The target is a YkgJ family cysteine cluster protein from Desulfobacterales: MVPQEIDKAKAFYDAHGSALREDQRVHELLENYRKAIARTYEAMAEEGVLKACSQCAQGPSGSCCFEGVEDWYDPVLLLINLLLDVPLPSQREIPEACFFVGQGGCKLRGRYAFCVNFLCPKLSTGTKNGKLLRTTGEELLCGWELEREIRRRIASRTGQDLSQREVRL

The starting design is a 76-residue minibinder: DPFRLSPEAQEFAQRVQRRLSRASPKEAPRIIREAYDAARRLADKKPPDQRRDFFYAFLPLFQENQEDIAKLFPPQ

Predicted starting complex, target first:
Amino acid sequence: MVPQEIDKAKAFYDAHGSALREDQRVHELLENYRKAIARTYEAMAEEGVLKACSQCAQGPSGSCCFEGVEDWYDPVLLLINLLLDVPLPSQREIPEACFFVGQGGCKLRGRYAFCVNFLCPKLSTGTKNGKLLRTTGEELLCGWELEREIRRRIASRTGQDLSQREVRL
Amino acid sequence: DPFRLSPEAQEFAQRVQRRLSRASPKEAPRIIREAYDAARRLADKKPPDQRRDFFYAFLPLFQENQEDIAKLFPPQ
């Protein structure tokens, strides 16, 4: 479950983090992903998504960050968060909500596709410009390219095939 | 179409939408993960300049099905 996946991500980071940061291709992909995440955040702020998400989280559905969404995060995506300088929590902050959400919102920067794309129901009728579509699509693409290269690098160093674990997600 | 998804990416999004519309709450997390995995596999088969469409498909897919998708992940 999530605590075990966090422990695996920390172990990958301890064993491979320095080599991954020093790899020129991984560094380029990590910076591309960091910029794509920032662009999505800016687009969400411009569209009023951040304010509406705060209002939605106070509602009865709490629709953005369900308990159980954390099960969609595998060790490599969690490792990517460590490479983005995001600490991983050791305990759930908000009962009955996602392991990774706190009072300030999601604690992760590298987020799973559902988390990047799912909008509060209040926003579904108002959001229509292509900028948000482009930024979320670019974020997912950049994240996938980074993840793919990290898996290849760890497999090369250890002889361990990580692709099967990720494909099963 | 302002999003300009390729016909292949549009067909992909429609297949995911049909599967989600028929899903029980138990199946929806698996279907979403399989859809994202399929998008990654389709993109892997394309030259770099043709990969974006499969990742661009997710926001409109979620927007078009948001109420139904939300029902698949309660706690309410």

The site offers an aromatic patch (Phe66, Trp72, Tyr112, Phe114, Phe118), a helical face running from Leu133 past Trp144 to Arg148, and a tail ending at Leu169. The binder's second and third helices span the patch and the helical face, while its fourth helix and closing loop rest against the patch. All structures here are models, and every verdict on binding is a prediction drawn from them, not a measurement. Each variant is made from and compared with the reference, the best design up to that point.

## Variant 1

Mutating phenylalanine 62 to leucine and alanine 70 to glycine is predicted to be harmless, but brings no gain and is not kept. Leu62 still meets target Phe114 and Asn117 while losing Phe118, which position 70 only grazes in either form.

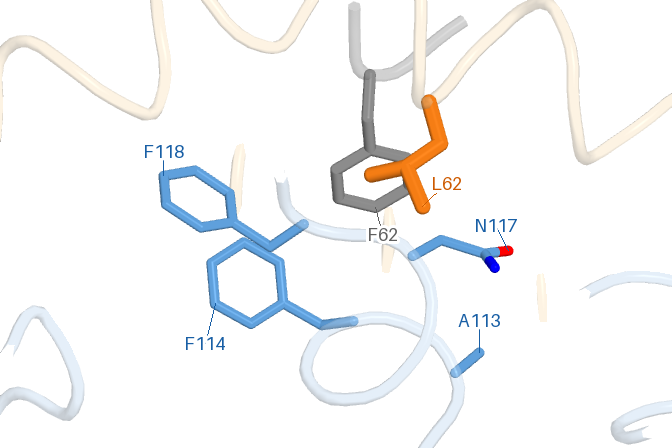
Phenylalanine 62 to leucine near target Phe114 and Phe118, with the old side chain gray, the new orange and target residues blue. The close-ups each come from a single predicted structure, whose polar contacts are dashed; a bond that most other predictions lack is treated as absent in the text.

## Variant 2

Changing aspartate 44 to asparagine gives a poorer predicted binder. Asp44, on the second helix, lies against target Trp144 and forms a salt bridge with Arg148. Losing that charge pair is a plausible cause, though the variant cannot be placed reliably.

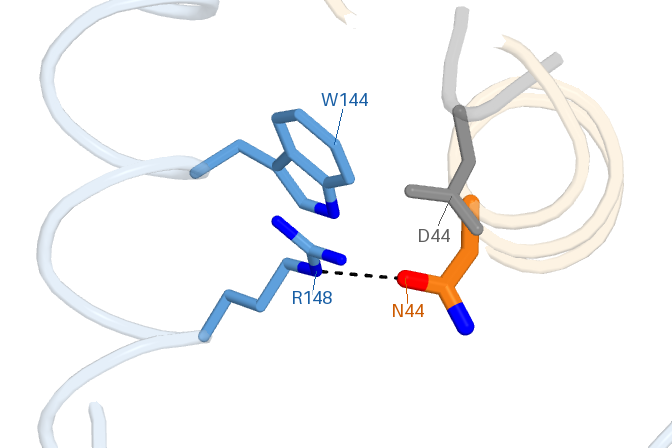
Aspartate 44 to asparagine, beside target Trp144 and Arg148.

## Variant 3

Proline 29 to valine with arginine 33 to glutamate leaves predicted binding about level, and the reference stands. Both positions still touch target Trp72. Glu33 gains a hydrogen bond to it but loses target Tyr112, perhaps an even trade.

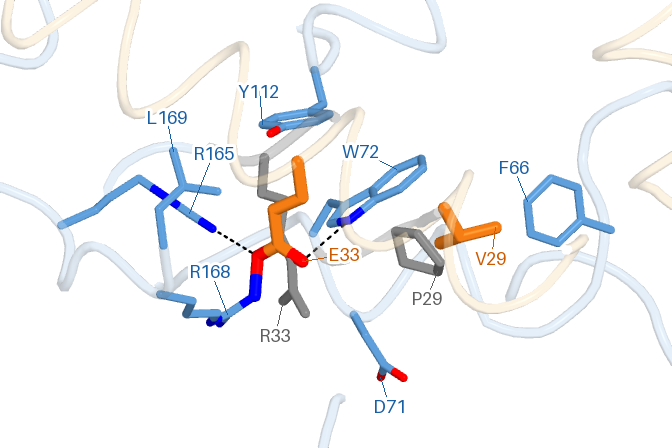
Proline 29 to valine and arginine 33 to glutamate, near target Trp72 and Tyr112.

## Variant 4

With phenylalanine 3 to methionine and glutamine 63 to phenylalanine, the design underperforms in silico. Met3 retains target Leu133, which Phe63 also reaches, whereas Gln63 only skimmed target Thr127. These contacts do not explain the decline.

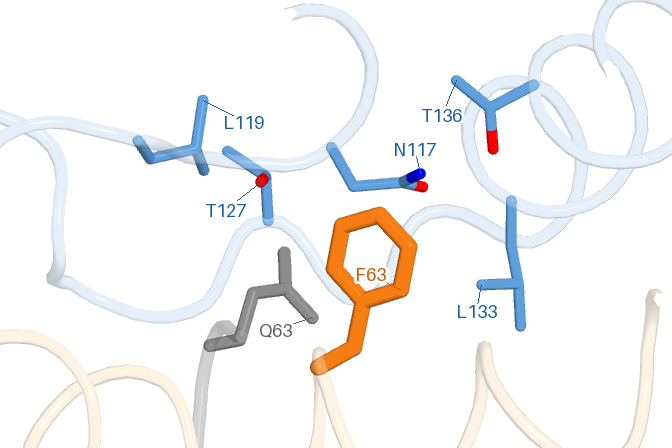
Glutamine 63 to phenylalanine, near target Thr127 and Leu133.

## Variant 5

Tyrosine 56 to proline is predicted to destabilize the complex. The tyrosine covers target Arg134 and Gly137 and hydrogen-bonds to Glu138. The new arrangement is uncertain, but proline probably forfeits these contacts and may distort the third helix.

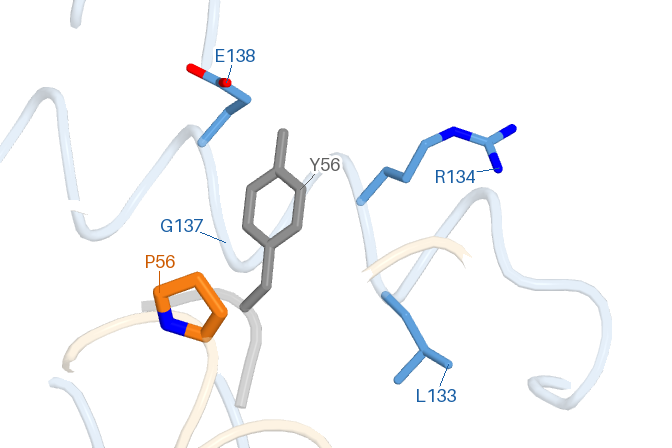
Tyrosine 56 to proline, by target Arg134, Gly137 and Glu138.

## Variant 6

Arginine 33 to proline with phenylalanine 73 to isoleucine yields a far better predicted binder, which becomes the reference. Pro33 keeps target Trp72 and releases Tyr112; Ile73 keeps target Phe66 and exchanges Trp72 and Phe114 for Phe118. Binder Ile32 now reaches Trp72, while Arg19 and Glu34 meet target Leu169. Smaller side chains may let the binder settle closer, but neither mutation can be credited alone.

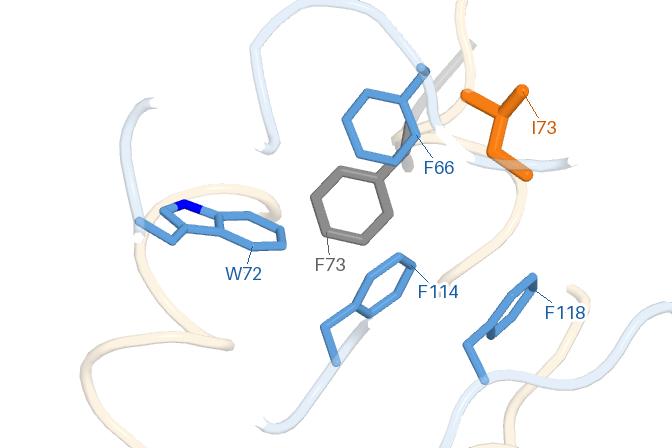
Phenylalanine 73 to isoleucine, among target Phe66, Trp72, Phe114 and Phe118.

## Variant 7

Together, proline 33 to aspartate and phenylalanine 62 to tryptophan are predicted to be very harmful. Asp33 leaves target Trp72 for Tyr112 and Val167, and Trp62 loses target Phe118. The contacts just gained by binder Arg19, Ile32 and Glu34 disappear, suggesting a shifted fit.

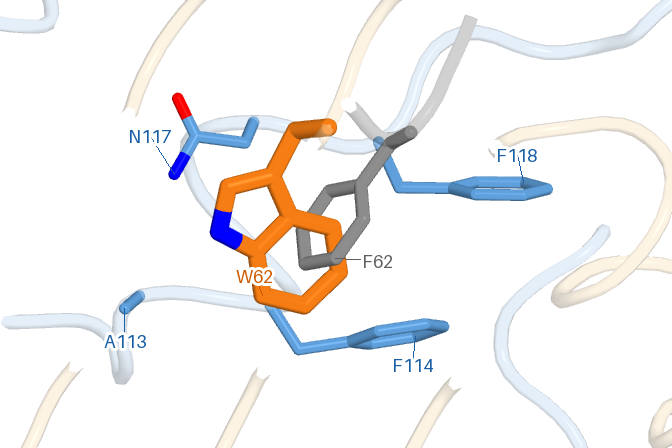
Phenylalanine 62 to tryptophan, near target Phe114, Asn117 and Phe118.

## Variant 8

Aspartate 44 to glutamate plus isoleucine 73 to valine is neutral in silico and is not retained. Val73 holds target Phe66 but loses Phe118. Glu44 preserves the salt bridge to target Arg148, which, set beside the asparagine result, suggests that charge matters more than length.

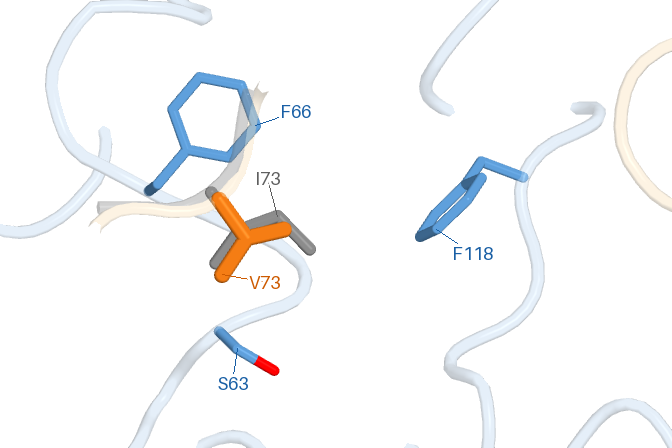
Isoleucine 73 to valine, with target Phe66 and Phe118.

## Variant 9

Arginine 41 to glutamine is predicted to stabilize the complex and is carried forward. The arginine only brushed the target's tail, whereas glutamine hydrogen-bonds to the backbone of Arg165 and Val167 and touches Glu166. An amide both donates and accepts hydrogen bonds, which likely suits this exposed backbone.

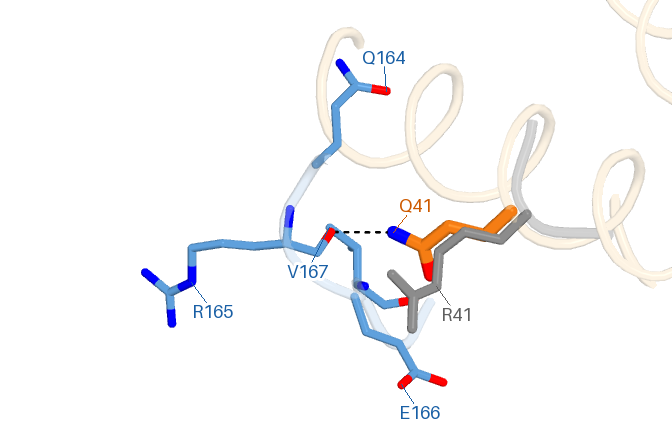
Arginine 41 to glutamine, alongside target Gln164 through Val167.

## Variant 10

Phenylalanine 62 to leucine, now alone, greatly underperforms in silico. Leucine keeps the same target neighbors, but elsewhere binder Arg19, Phe55 and Tyr56 lose packing against target Leu169, Leu140 and Glu138, respectively. Since variant 1 tolerates this mutation, its cost apparently depends on the surrounding sequence.

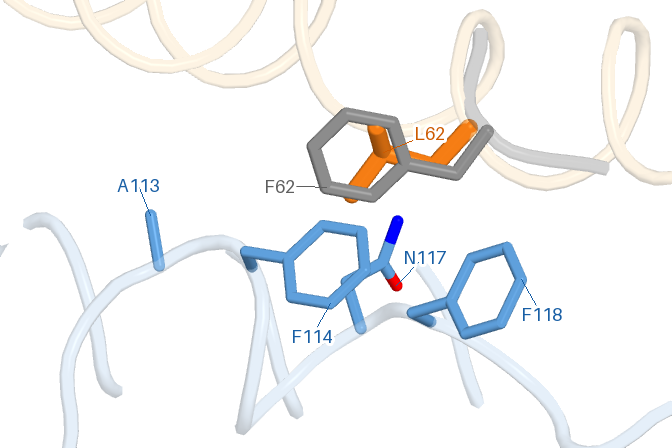
Phenylalanine 62 to leucine, beside target Phe114, Asn117 and Phe118.

## Variant 11

Mutating phenylalanine 3 to valine makes a much poorer predicted binder. From the binder's opening loop, the ring reaches target Gly130, Leu133 and Arg134. Valine makes no lasting contact, probably because it is too short.

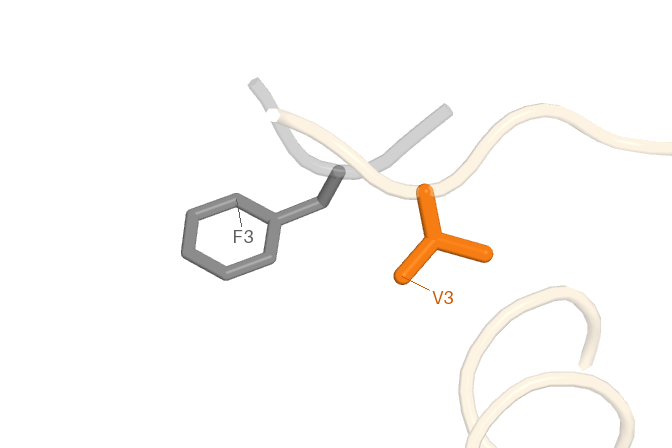
Phenylalanine 3 to valine, with the old binder overlaid on the new pose and no target residue near enough to draw.

## Variant 12

Proline 33 to tyrosine is predicted to destabilize the complex severely. Tyrosine keeps target Trp72 and adds Tyr112, yet binder Ile32 loses Trp72, and Tyr56 loses packing against target Arg134 and Glu138. The ring may gain its local contact by displacing the wider interface.

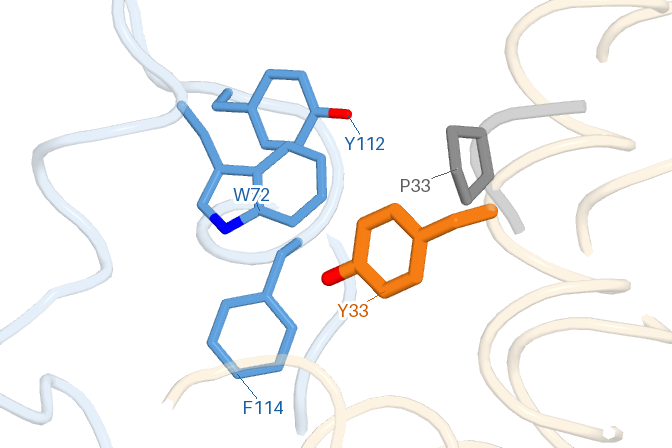
Proline 33 to tyrosine near target Trp72 and Tyr112, with the old binder overlaid on the new pose.

## Variant 13

Combining arginine 19 to serine with glutamine 76 to histidine is strongly harmful in the prediction. Ser19 nearly lets go of target Leu169, and binder Arg15 loses its hydrogen bond there. Position 76 slides along a target loop to bond with the Ser63 backbone. A loosened hold on the tail may be responsible, though the mutations are not separated.

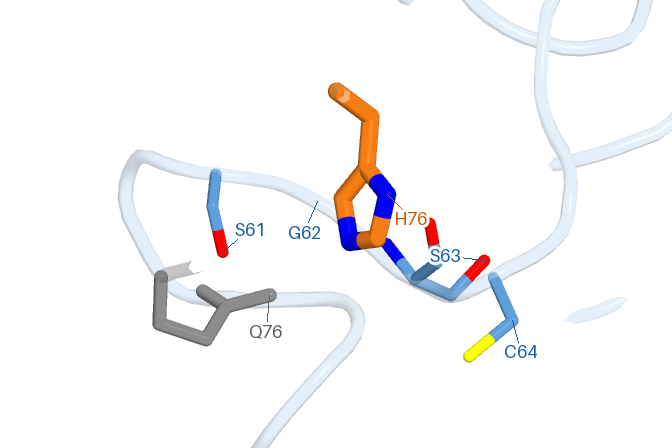
Glutamine 76 to histidine near target Ser61 through Cys64, with the old binder overlaid on the new pose.

## Variant 14

Proline 29 to methionine with isoleucine 32 to leucine underperforms in silico. Met29 engages target Phe66 and Trp72, but Leu32 gives up the isoleucine's hold on target Trp72 and Phe114. That loss may outweigh the gain.

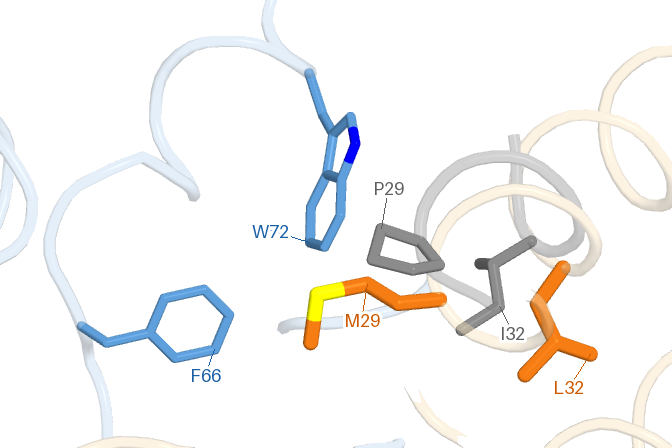
Proline 29 to methionine and isoleucine 32 to leucine near target Phe66 and Trp72, with the old binder overlaid on the new pose.

## Variant 15

Isoleucine 32 to tyrosine is predicted to be harmful. Tyrosine adds hydrogen bonds to target Asn117 and the Ala113 backbone but, like leucine, abandons target Trp72. Isoleucine's compact, branched shape seems to fit this patch better.

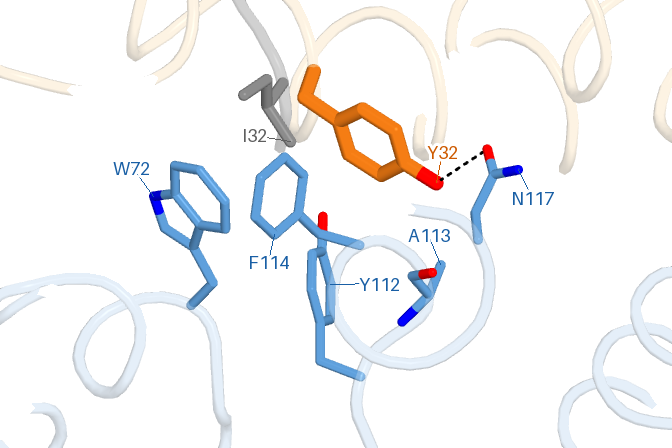
Isoleucine 32 to tyrosine, among target Trp72, Ala113, Phe114 and Asn117.

## Variant 16

Glutamate 34 to serine and tyrosine 56 to phenylalanine make little predicted difference, so the reference remains. Ser34 largely withdraws from target Val167. Phe56 still covers target Gly137 and Glu138 without the hydrogen bond, implying that the hydroxyl is dispensable.

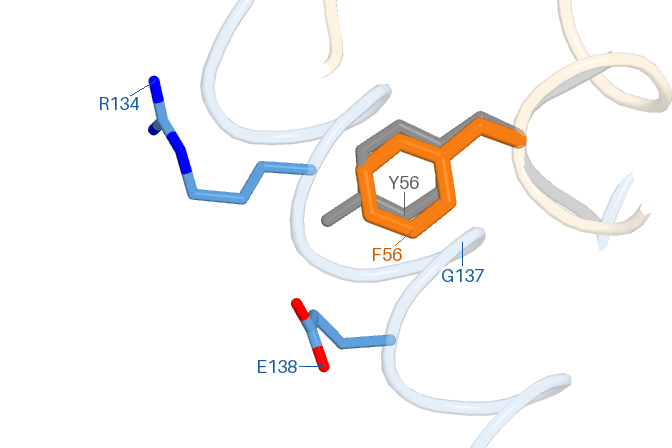
Tyrosine 56 to phenylalanine, by target Arg134, Gly137 and Glu138.

## Variant 17

Phenylalanine 3 to leucine with glutamine 66 to glutamate produces a poorer predicted binder. Leu3 merely grazes target Arg134. Glu66 loses target Phe118 and the hydrogen bond to the Leu119 backbone, possibly because a carboxylate cannot donate one. Either loss could account for the decline.

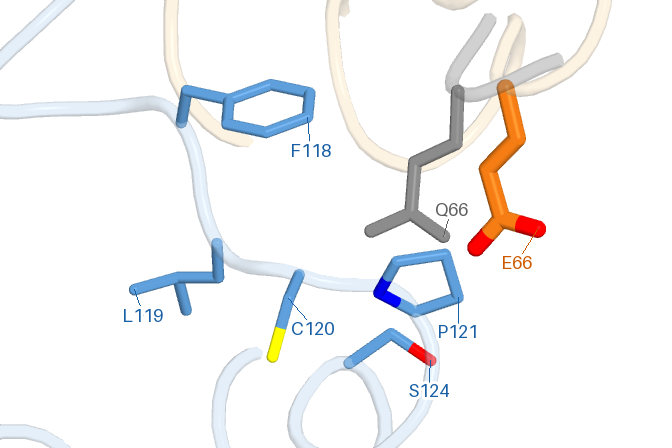
Glutamine 66 to glutamate, near target Phe118, Leu119 and Pro121.

## Variant 18

With arginine 40 to lysine and glutamine 63 to asparagine, the design outperforms the reference in silico and replaces it. Lys40 keeps the salt bridge to target Glu147 and the hydrogen bond to Gln164, without the arginine's closeness to positively charged target Arg151. Asn63 trades a hydrogen bond to target Thr127 for bonds to the backbone of Asn117 and Leu119. Reduced repulsion and backbone pairing may both contribute.

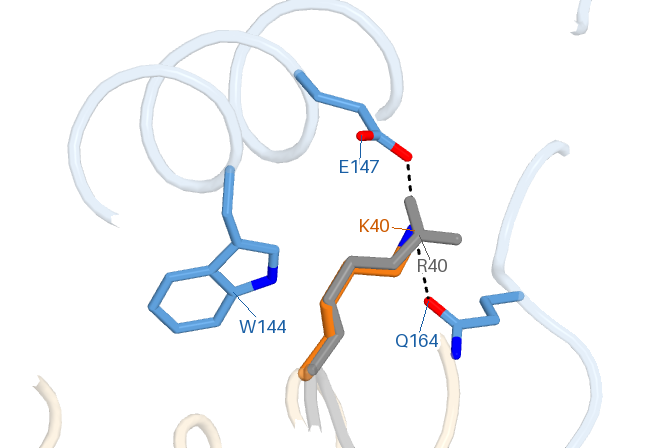
Arginine 40 to lysine, with target Trp144, Glu147 and Gln164.

## The final design

Variant 18 is the best overall and a far better predicted binder than the start, carrying Pro33, Lys40, Gln41, Asn63 and Ile73: DPFRLSPEAQEFAQRVQRRLSRASPKEAPRIIPEAYDAAKQLADKKPPDQRRDFFYAFLPLFNENQEDIAKLIPPQ

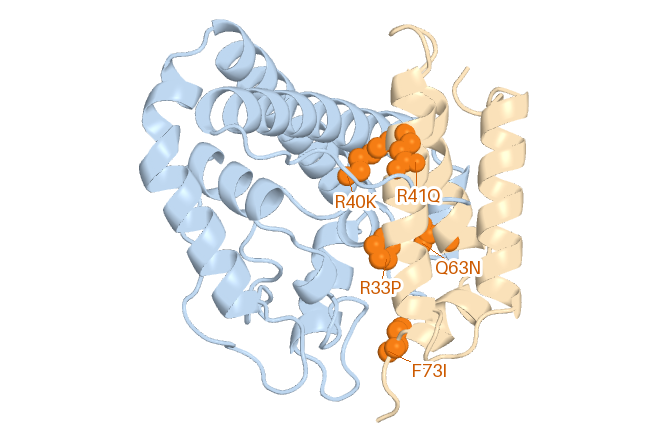
The final complex, with the target pale blue, the binder pale orange and side chains that differ from the start as orange spheres.

At the target's aromatic patch, the predictions favor closely fitted nonpolar binder residues: isoleucine at 32, proline at 33, phenylalanine at 62, and isoleucine or valine at 73. Along the helical face they favor aromatic rings at 3 and 56 and an acid at 44, with Phe55 and Lys40 also meeting target Trp144. Amides at 41, 63 and 66 suit exposed target backbone, while Arg15 and Arg19 hold the end of the tail. Several of these preferences rest on paired mutations or modeled contacts alone.

The predictions disfavor shrinking position 3, neutralizing 44, placing proline at 56, putting tyrosine at 32 or 33, and replacing Phe62 once the surrounding fit has changed. Extra local contacts are best avoided when they cost the binder its hold on target Trp72 or Leu169.